# A minibinder against a cyanobacterial L,D-transpeptidase

A cysteine, the residue L,D-transpeptidases typically use to cross-link peptidoglycan, lay among tryptophans and histidines at the site studied here. The target was an L,D-transpeptidase from Cyanobacteriota, and the binder a 68-residue design with two helices joined by a long loop. All structures and outcomes below were predicted by computation, and none was tested experimentally.

Target sequence: MAVLLLGVEGSGMGGTPKPDDLPTTLYQTAKPTRSKLVRAVDSQYHLLVDLSDRRVYLYEGKKQKKSYPVSIGQPGWETPTGSFKVTRMDEHPVWQQPITGVIVHPGMANPLGDRWIGFWTDGSSYIGFHGTPDEAQVGLAISHGCLRMRNSDIRQIYDLVGIGTPVKVQK

Starting binder: MSEEERERRERLREEVRELRREVLELYRKKYPDGLDEFLMPPFVNPDNPRGLDALFRFFAKVREKLRQ

Predicted starting complex, target first:
Amino acid sequence: MAVLLLGVEGSGMGGTPKPDDLPTTLYQTAKPTRSKLVRAVDSQYHLLVDLSDRRVYLYEGKKQKKSYPVSIGQPGWETPTGSFKVTRMDEHPVWQQPITGVIVHPGMANPLGDRWIGFWTDGSSYIGFHGTPDEAQVGLAISHGCLRMRNSDIRQIYDLVGIGTPVKVQK
Amino acid sequence: MSEEERERRERLREEVRELRREVLELYRKKYPDGLDEFLMPPFVNPDNPRGLDALFRFFAKVREKLRQ
């Protein structure tokens, strides 16, 4: 952490962003791997996010297999409700710090944790599941719309779902 | 996109840039030795006006917090 902060004052990875460039979100800088495309056609699971429970439920058909706590969007930044499907999956996503523009590689300093599973966009915003290095905050309504999970929990879901997996979000 | 819509988007983009620069100045002043705090933005497309509006709201909220 301290070494990473000192690197922020120097050049970051691969060149320094221009001072007035707006940072891109990590979602826009990461691309899905080819291995997840194969998994998408074989997925037999679906996900139900219950915002009142602040949990995601993993189903195989009608059988609930597992459930996990999630953080949800805070008031004014509500997680969208509806029926969606997984459209993007990234292992070890890279994050750009929104104030400084510094690119943060995977590790304990990266607030996205170990995985990204995207399922919603309206062309302007992107919502999905992601991990976190701060697992004490999981279960709270604190995000700007995304669903935060413990790293071990999102790794389990990530290994079972694929592109096209249904995701329903309900109140 | 019309010329008027493009001009509006560029004005909003510049407003977001100006706000971000102000936030950065306040951030460095309050935390001159660096920062350990994580700040998670909305995940938005900055080339889209609604994405720019969401970034503006986010930076405005951070500015308020830093002024405390």

## The binder's loop and second helix

The first mutant carried L35P and L39V in the loop. Binder Leu35 had no stable contact, while Leu39 rested on target Ile99. The variant was predicted to bind worse than the starting design, which remained the running best. No reliable pose emerged; a stiffer backbone or shorter side chain may have unsettled the loop.

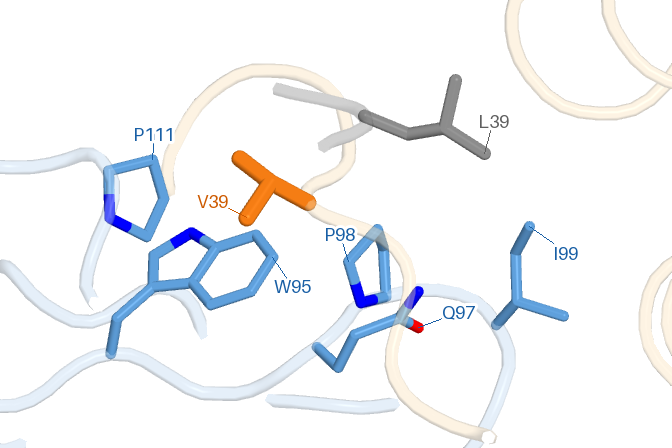
L39V overlaid on the earlier pose near target Trp95, Pro98 and Ile99, with the old side chain gray, the new one orange and target residues blue. Only one of the repeated predictions is pictured each time, with dashes for its possible hydrogen bonds; only those that persist from model to model count as bonds in the text.

Next came P46Q and R57D, where binder Pro46 had touched target Leu22 and binder Arg57 target Trp77. With these in place, the target was predicted to be engaged about as well as by the running best, which stayed. In a shifted pose, Gln46 hydrogen-bonded to Leu22's backbone and Asp57 only grazed target Ser124. Gains and losses apparently balanced.

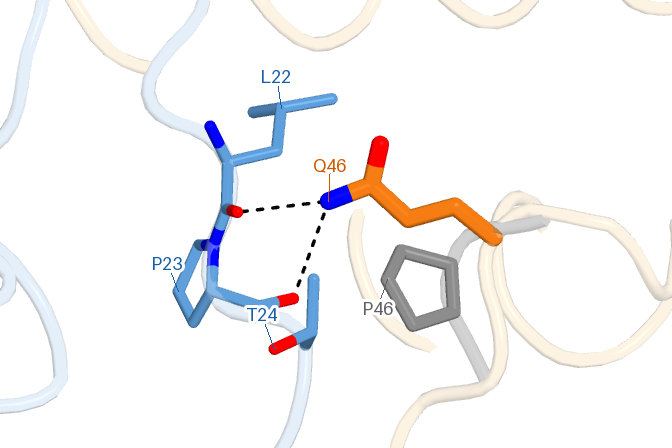
P46Q beside target Leu22, Pro23 and Thr24.

M40P and R50K followed. Binder Met40 had lain against target Trp95 and Pro111, with a backbone hydrogen bond to His144; binder Arg50 had formed a salt bridge with target Asp122. Predicted binding was flat, and neither edit was kept. The pose moved, leaving Pro40 brushing target Ser125 and Tyr126 and Lys50 without a partner. The contacts did not explain why these losses were tolerated.

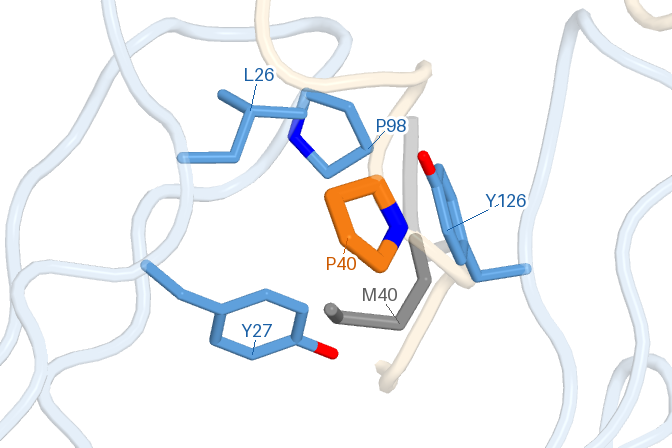
M40P near target Leu26, Tyr27, Pro98 and Tyr126.

L52S and F59A altered the second helix, where binder Leu52 had skimmed target Leu22 and binder Phe59 had covered target Pro98. The pair appeared detrimental to predicted binding and was dropped. The model found no convincing pose, perhaps because smaller side chains weakened both the interface and the binder's own packing.

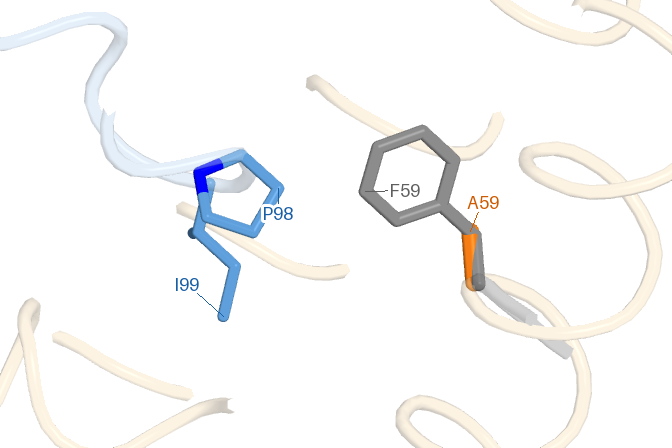
F59A overlaid on the earlier pose beside target Pro98 and Ile99.

L52G changed the same leucine, alongside F58R at a binder phenylalanine that contacted target Pro98 and His144. Set against the running best, this mutant was a weaker predicted binder and was discarded. Its placement was uncertain. Glycine can destabilize a helix, and arginine may have suited the nonpolar Pro98 poorly.

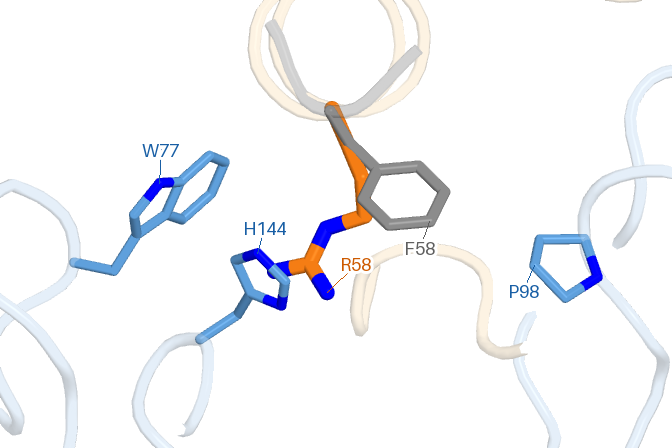
F58R overlaid on the earlier pose among target Trp77, Pro98 and His144.

## The loop and first helix

L39Y and P42Y replaced the binder's leucine on target Ile99 and its proline against target Trp77 and His144. Seemingly, the mutant's computed affinity matched that of the running best, which stood. The pose shifted, taking Tyr39 to target Trp95 and Pro111 and Tyr42 to target Pro98. Tyr39 apparently took over the patch that binder Met40 vacated.

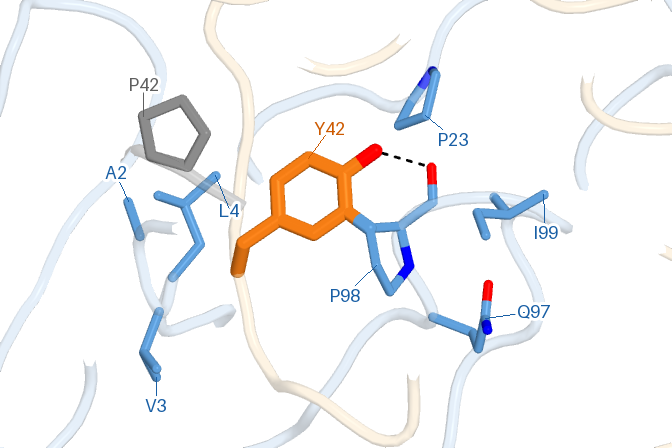
P42Y near target Pro23, Gln97, Pro98 and Ile99.

V44H and P46A changed loop residues that had touched target Ser125 and Leu22, respectively. The variant was predicted to bind about as well and was not retained. In an altered pose, His44 formed a backbone hydrogen bond with target Thr25, possibly offsetting Ala46's faint contact with Leu22.

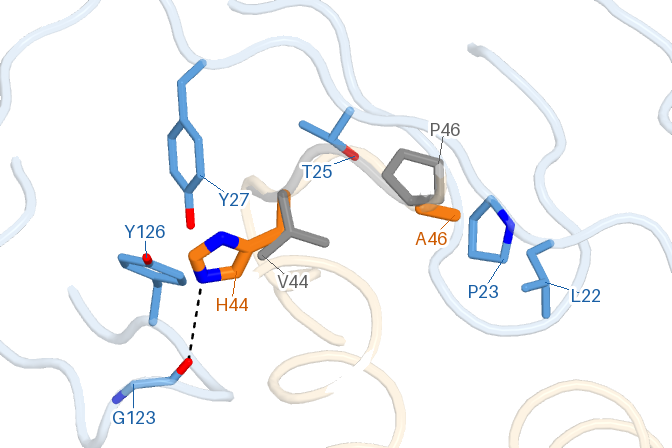
V44H and P46A near target Leu22, Pro23, Thr25 and Tyr126.

R17L was paired with P42S. Binder Arg17 had hydrogen-bonded to the backbone of target Asp20 and touched Leu22; binder Pro42 had met target Trp77 and His144. With these edits, modelled engagement equalled that of the running best, which was unchanged. Leu17 lay against target Asp21 and Leu22, while Ser42 made only glancing contacts. The binder had shifted, which may have accommodated both changes.

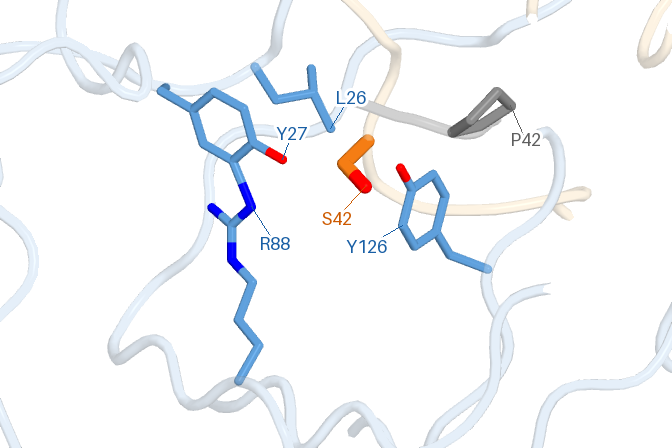
P42S near target Leu26, Tyr27, Arg88 and Tyr126.

R20G and F59W came next. Binder Arg20 had hydrogen-bonded to the backbones of target Pro19, Asp21, Pro98 and Ile99, and binder Phe59 had rested on Pro98. Predicted binding went down, and the edits were dropped. No dependable pose formed. Glycine could not bridge those target loops, though tryptophan's bulk may also have mattered.

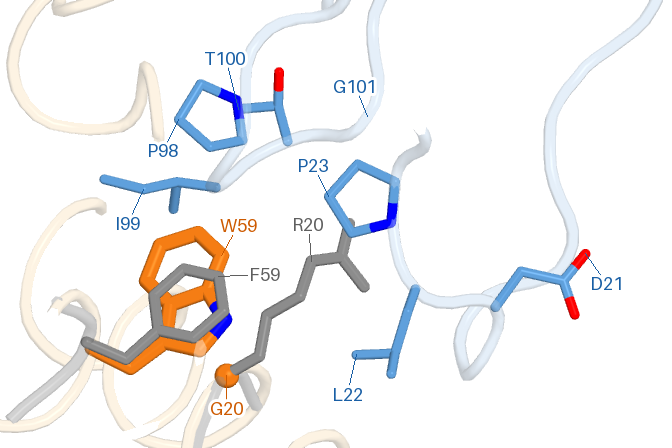
R20G and F59W overlaid on the earlier pose near target Asp21, Pro98 and Ile99.

L35Y changed the binder's uncontacted Leu35, while N45L replaced an asparagine that touched target Ser124 and Tyr126 and paired with Ser124's backbone. The combination appeared detrimental in the prediction and was set aside. The pose was unresolved. Leucine could still make the backbone bond, so a change in loop shape was a plausible cause.

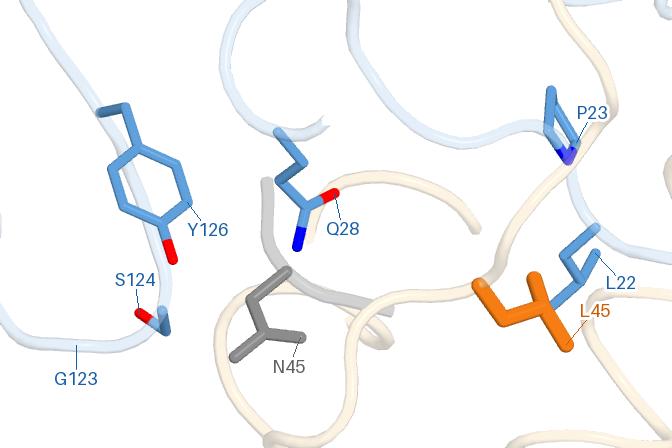
N45L overlaid on the earlier pose near target Gly123, Ser124 and Tyr126.

R20F revisited the bridging arginine, together with F38Y at a binder loop position lacking stable contacts. Against the running best, the mutant was a weaker predicted binder and was not kept. It had no trustworthy pose. Like glycine, phenylalanine has no side-chain hydrogen-bond donor, suggesting that Arg20's polar tip mattered, although neither replacement was tried alone.

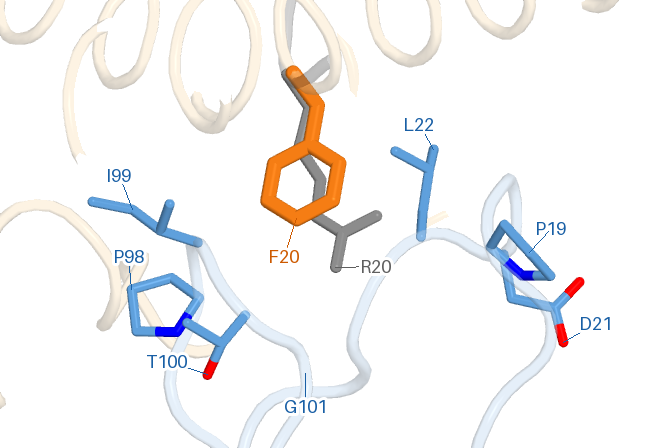
R20F overlaid on the earlier pose near target Pro19, Asp21, Pro98 and Ile99.

## Around the target's aromatic residues

R50K returned, now with K61E. Binder Arg50 had paired with target Asp122, and binder Lys61 had hydrogen-bonded to target Gln74. The mutant's predicted affinity was far higher, and it became the running best. Glu61 lay against target Trp77 and hydrogen-bonded to it and His144, while Lys50 only brushed target Ser124. Binder Met40 also gained target Leu112, and binder Phe59 gained Ile99. A carboxylate suits the ring NH groups of tryptophan and histidine, making Glu61 the likelier contributor, though it was never isolated.

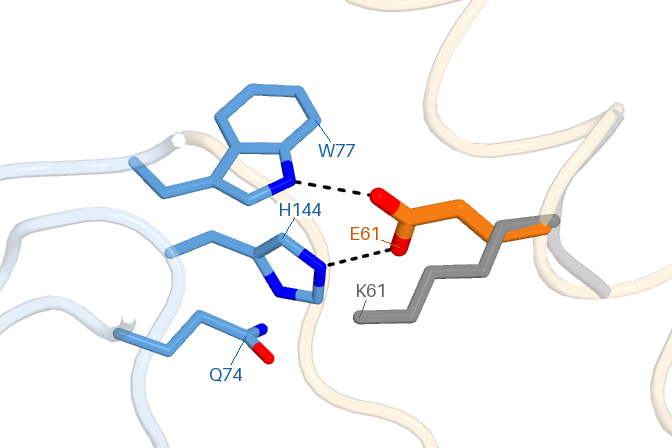
K61E with target Gln74, Trp77 and His144.

On this background came V23Y and M40I. Binder Val23 had touched target Ile99, and binder Met40 had reached target Trp95, Pro111 and Leu112. The variant was predicted to bind far worse and was discarded. No credible pose remained. Since proline had earlier been tolerated at position 40, crowding by Tyr23 was a possible cause, but the backgrounds differed.

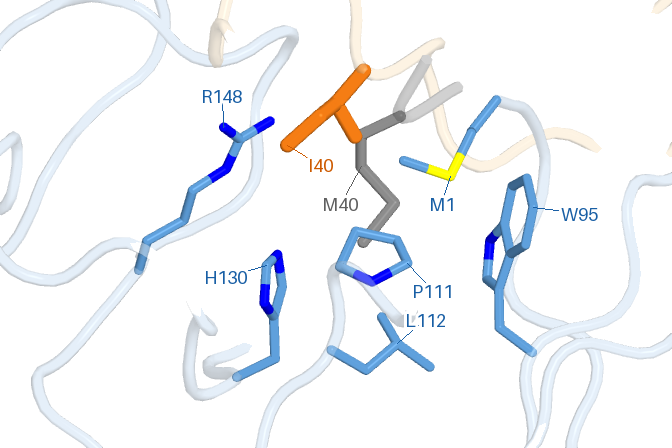
M40I near target Trp95, Pro111 and Leu112.

P41A and P42S replaced adjacent binder prolines, the first against target Thr25 and Pro98, the second against Trp77 and His144. With both edits, modelled engagement was far worse than for the running best, which stayed. The binder could not be placed reliably, perhaps because its loop had lost rigidity.

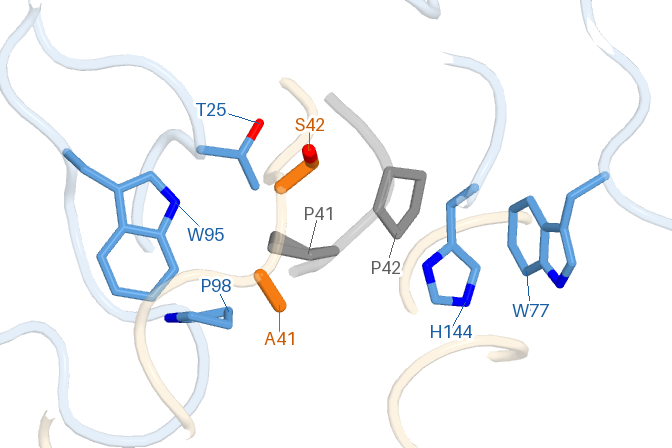
P41A and P42S overlaid on the earlier pose near target Thr25, Trp77, Pro98 and His144.

F43I was combined with N48T. Binder Phe43 had filled a pocket lined by target Thr25, Leu112, Trp116, Tyr126, His130 and Cys146, and binder Asn48 had touched target Ser124. Predicted binding went up, making this the running best. Ile43 retained Trp116, Tyr126 and the backbone bond to Tyr126, while Thr48 added a hydrogen bond to Ser124. That bond, or isoleucine's preference for an extended backbone, may have outweighed the reduced pocket contact.

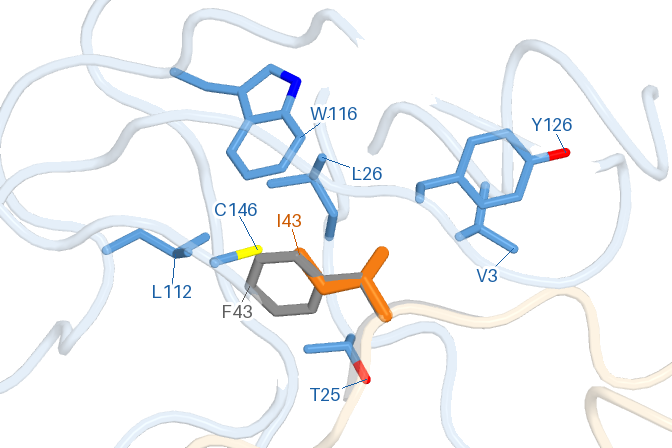
F43I among target Leu112, Trp116, Tyr126 and Cys146.

## Where the loop and second helix meet the target

P42S and A54I changed binder residues that both touched target Trp77. They appeared detrimental to predicted binding and were dropped. Ser42 traded Trp77 and His144 for a backbone hydrogen bond to target Thr25. Ile54 still met Trp77, but binder Glu61 no longer leaned on it, hinting at crowding around that ring.

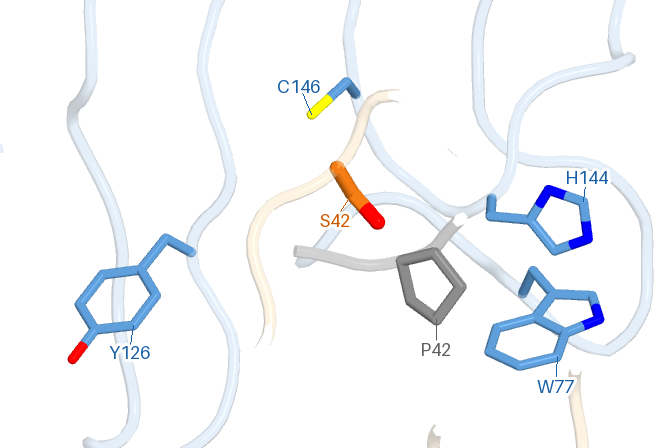
P42S near target Trp77, Tyr126, His144 and Cys146.

P41A and P42S were then repeated on the current running best, whose prolines still touched target Thr25, Pro98, Trp77 and His144. This mutant was a far weaker predicted binder and was not kept. In a displaced pose, Ala41 met target His130, Ser42 hydrogen-bonded to target Thr25 and His144, and binder Met40 left target Trp95 and Pro111. The new polar contacts apparently could not replace the prolines' shape.

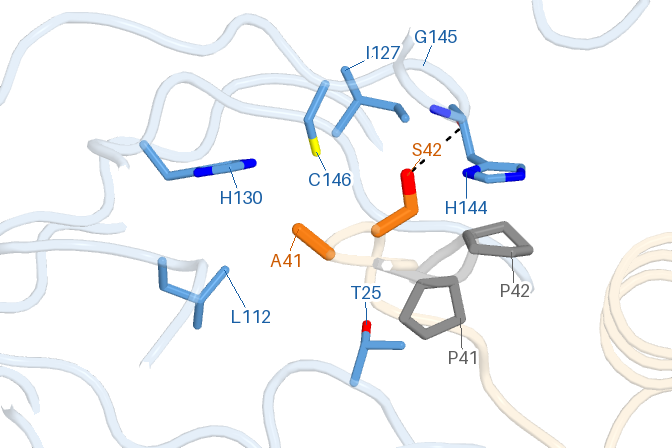
P41A and P42S near target Thr25, His130, His144 and Cys146.

A54I and F58M altered the binder's alanine on target Trp77 and phenylalanine on target Pro98 and His144. Computed affinity seemed lower, so the running best stood. Ile54 kept Trp77, and Met58 touched target Pro98 and Met1 but not His144. Binder Glu61 also lost its bond to His144, suggesting that one or both edits disturbed its seating.

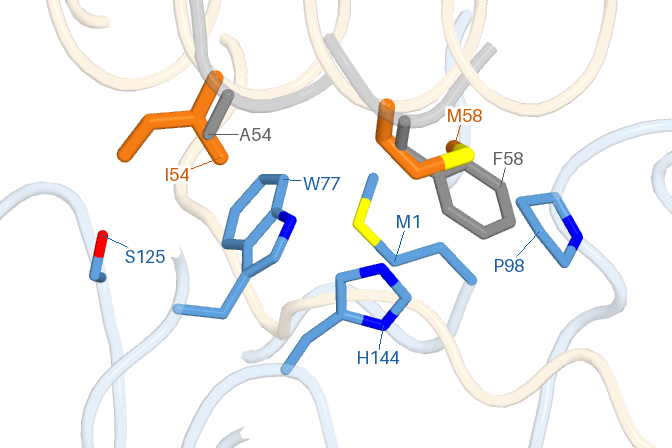
A54I and F58M near target Trp77, Pro98 and His144.

L39M and P42S changed the binder's leucine on target Ile99 and proline on target Trp77 and His144. The variant was predicted to bind far worse and was discarded. Met39 moved to target Pro111, Ser42 merely skimmed the pocket, and binder Met40 lost target Trp95 and Leu112. Having been tolerated in the starting design, P42S may have become costly once the interface improved, though it always had a companion edit.

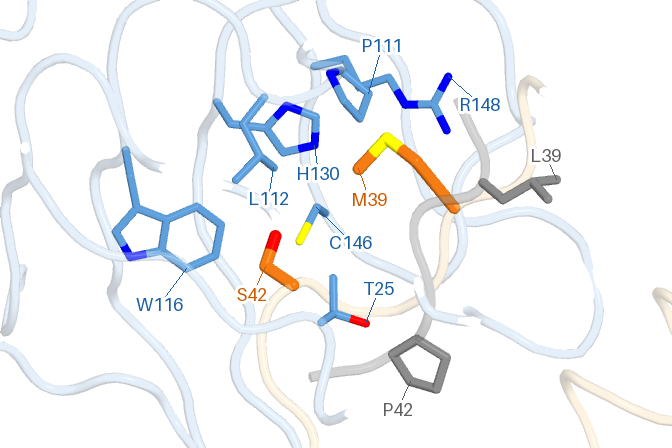
L39M and P42S near target Pro111, Leu112, Trp116 and Cys146.

## What the site favored

The best design carried F43I, N48T, R50K and K61E. It had a confidently modelled interface and was predicted to bind far better than the start.

Final binder: MSEEERERRERLREEVRELRREVLELYRKKYPDGLDEFLMPPIVNPDTPKGLDALFRFFAEVREKLRQ

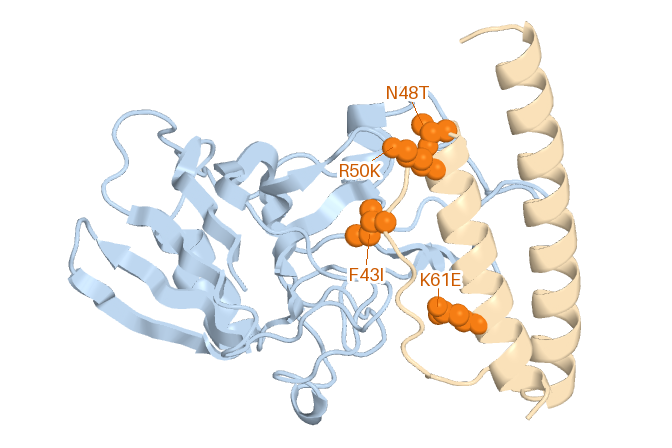
The whole final complex, with the target pale blue, the binder pale orange and the changed side chains as orange spheres.

The predictions favored a binder that bridged the target's Pro19 and Pro98–Ile99 loops with Arg20 and covered Pro98 and Ile99 with nonpolar side chains, including binder Val23, Leu39, Phe58 and Phe59. In the binder's loop, they favored Met40 on target Trp95, prolines at 41 and 42, a compact hydrophobic residue at 43 against target Trp116 and Tyr126, and a small hydroxyl side chain at 48 beside target Ser124. Target Trp77 and His144 were best met by glutamate at binder position 61, with alanine at 54, while the salt bridge to target Asp122 seemed dispensable.

The models disfavored replacing binder Arg20, Phe58 or Phe59, shrinking Leu52, enlarging Val23 or Ala54, and removing the loop prolines from the improved interface. Because edits always came in pairs, each single-position preference remained an inference.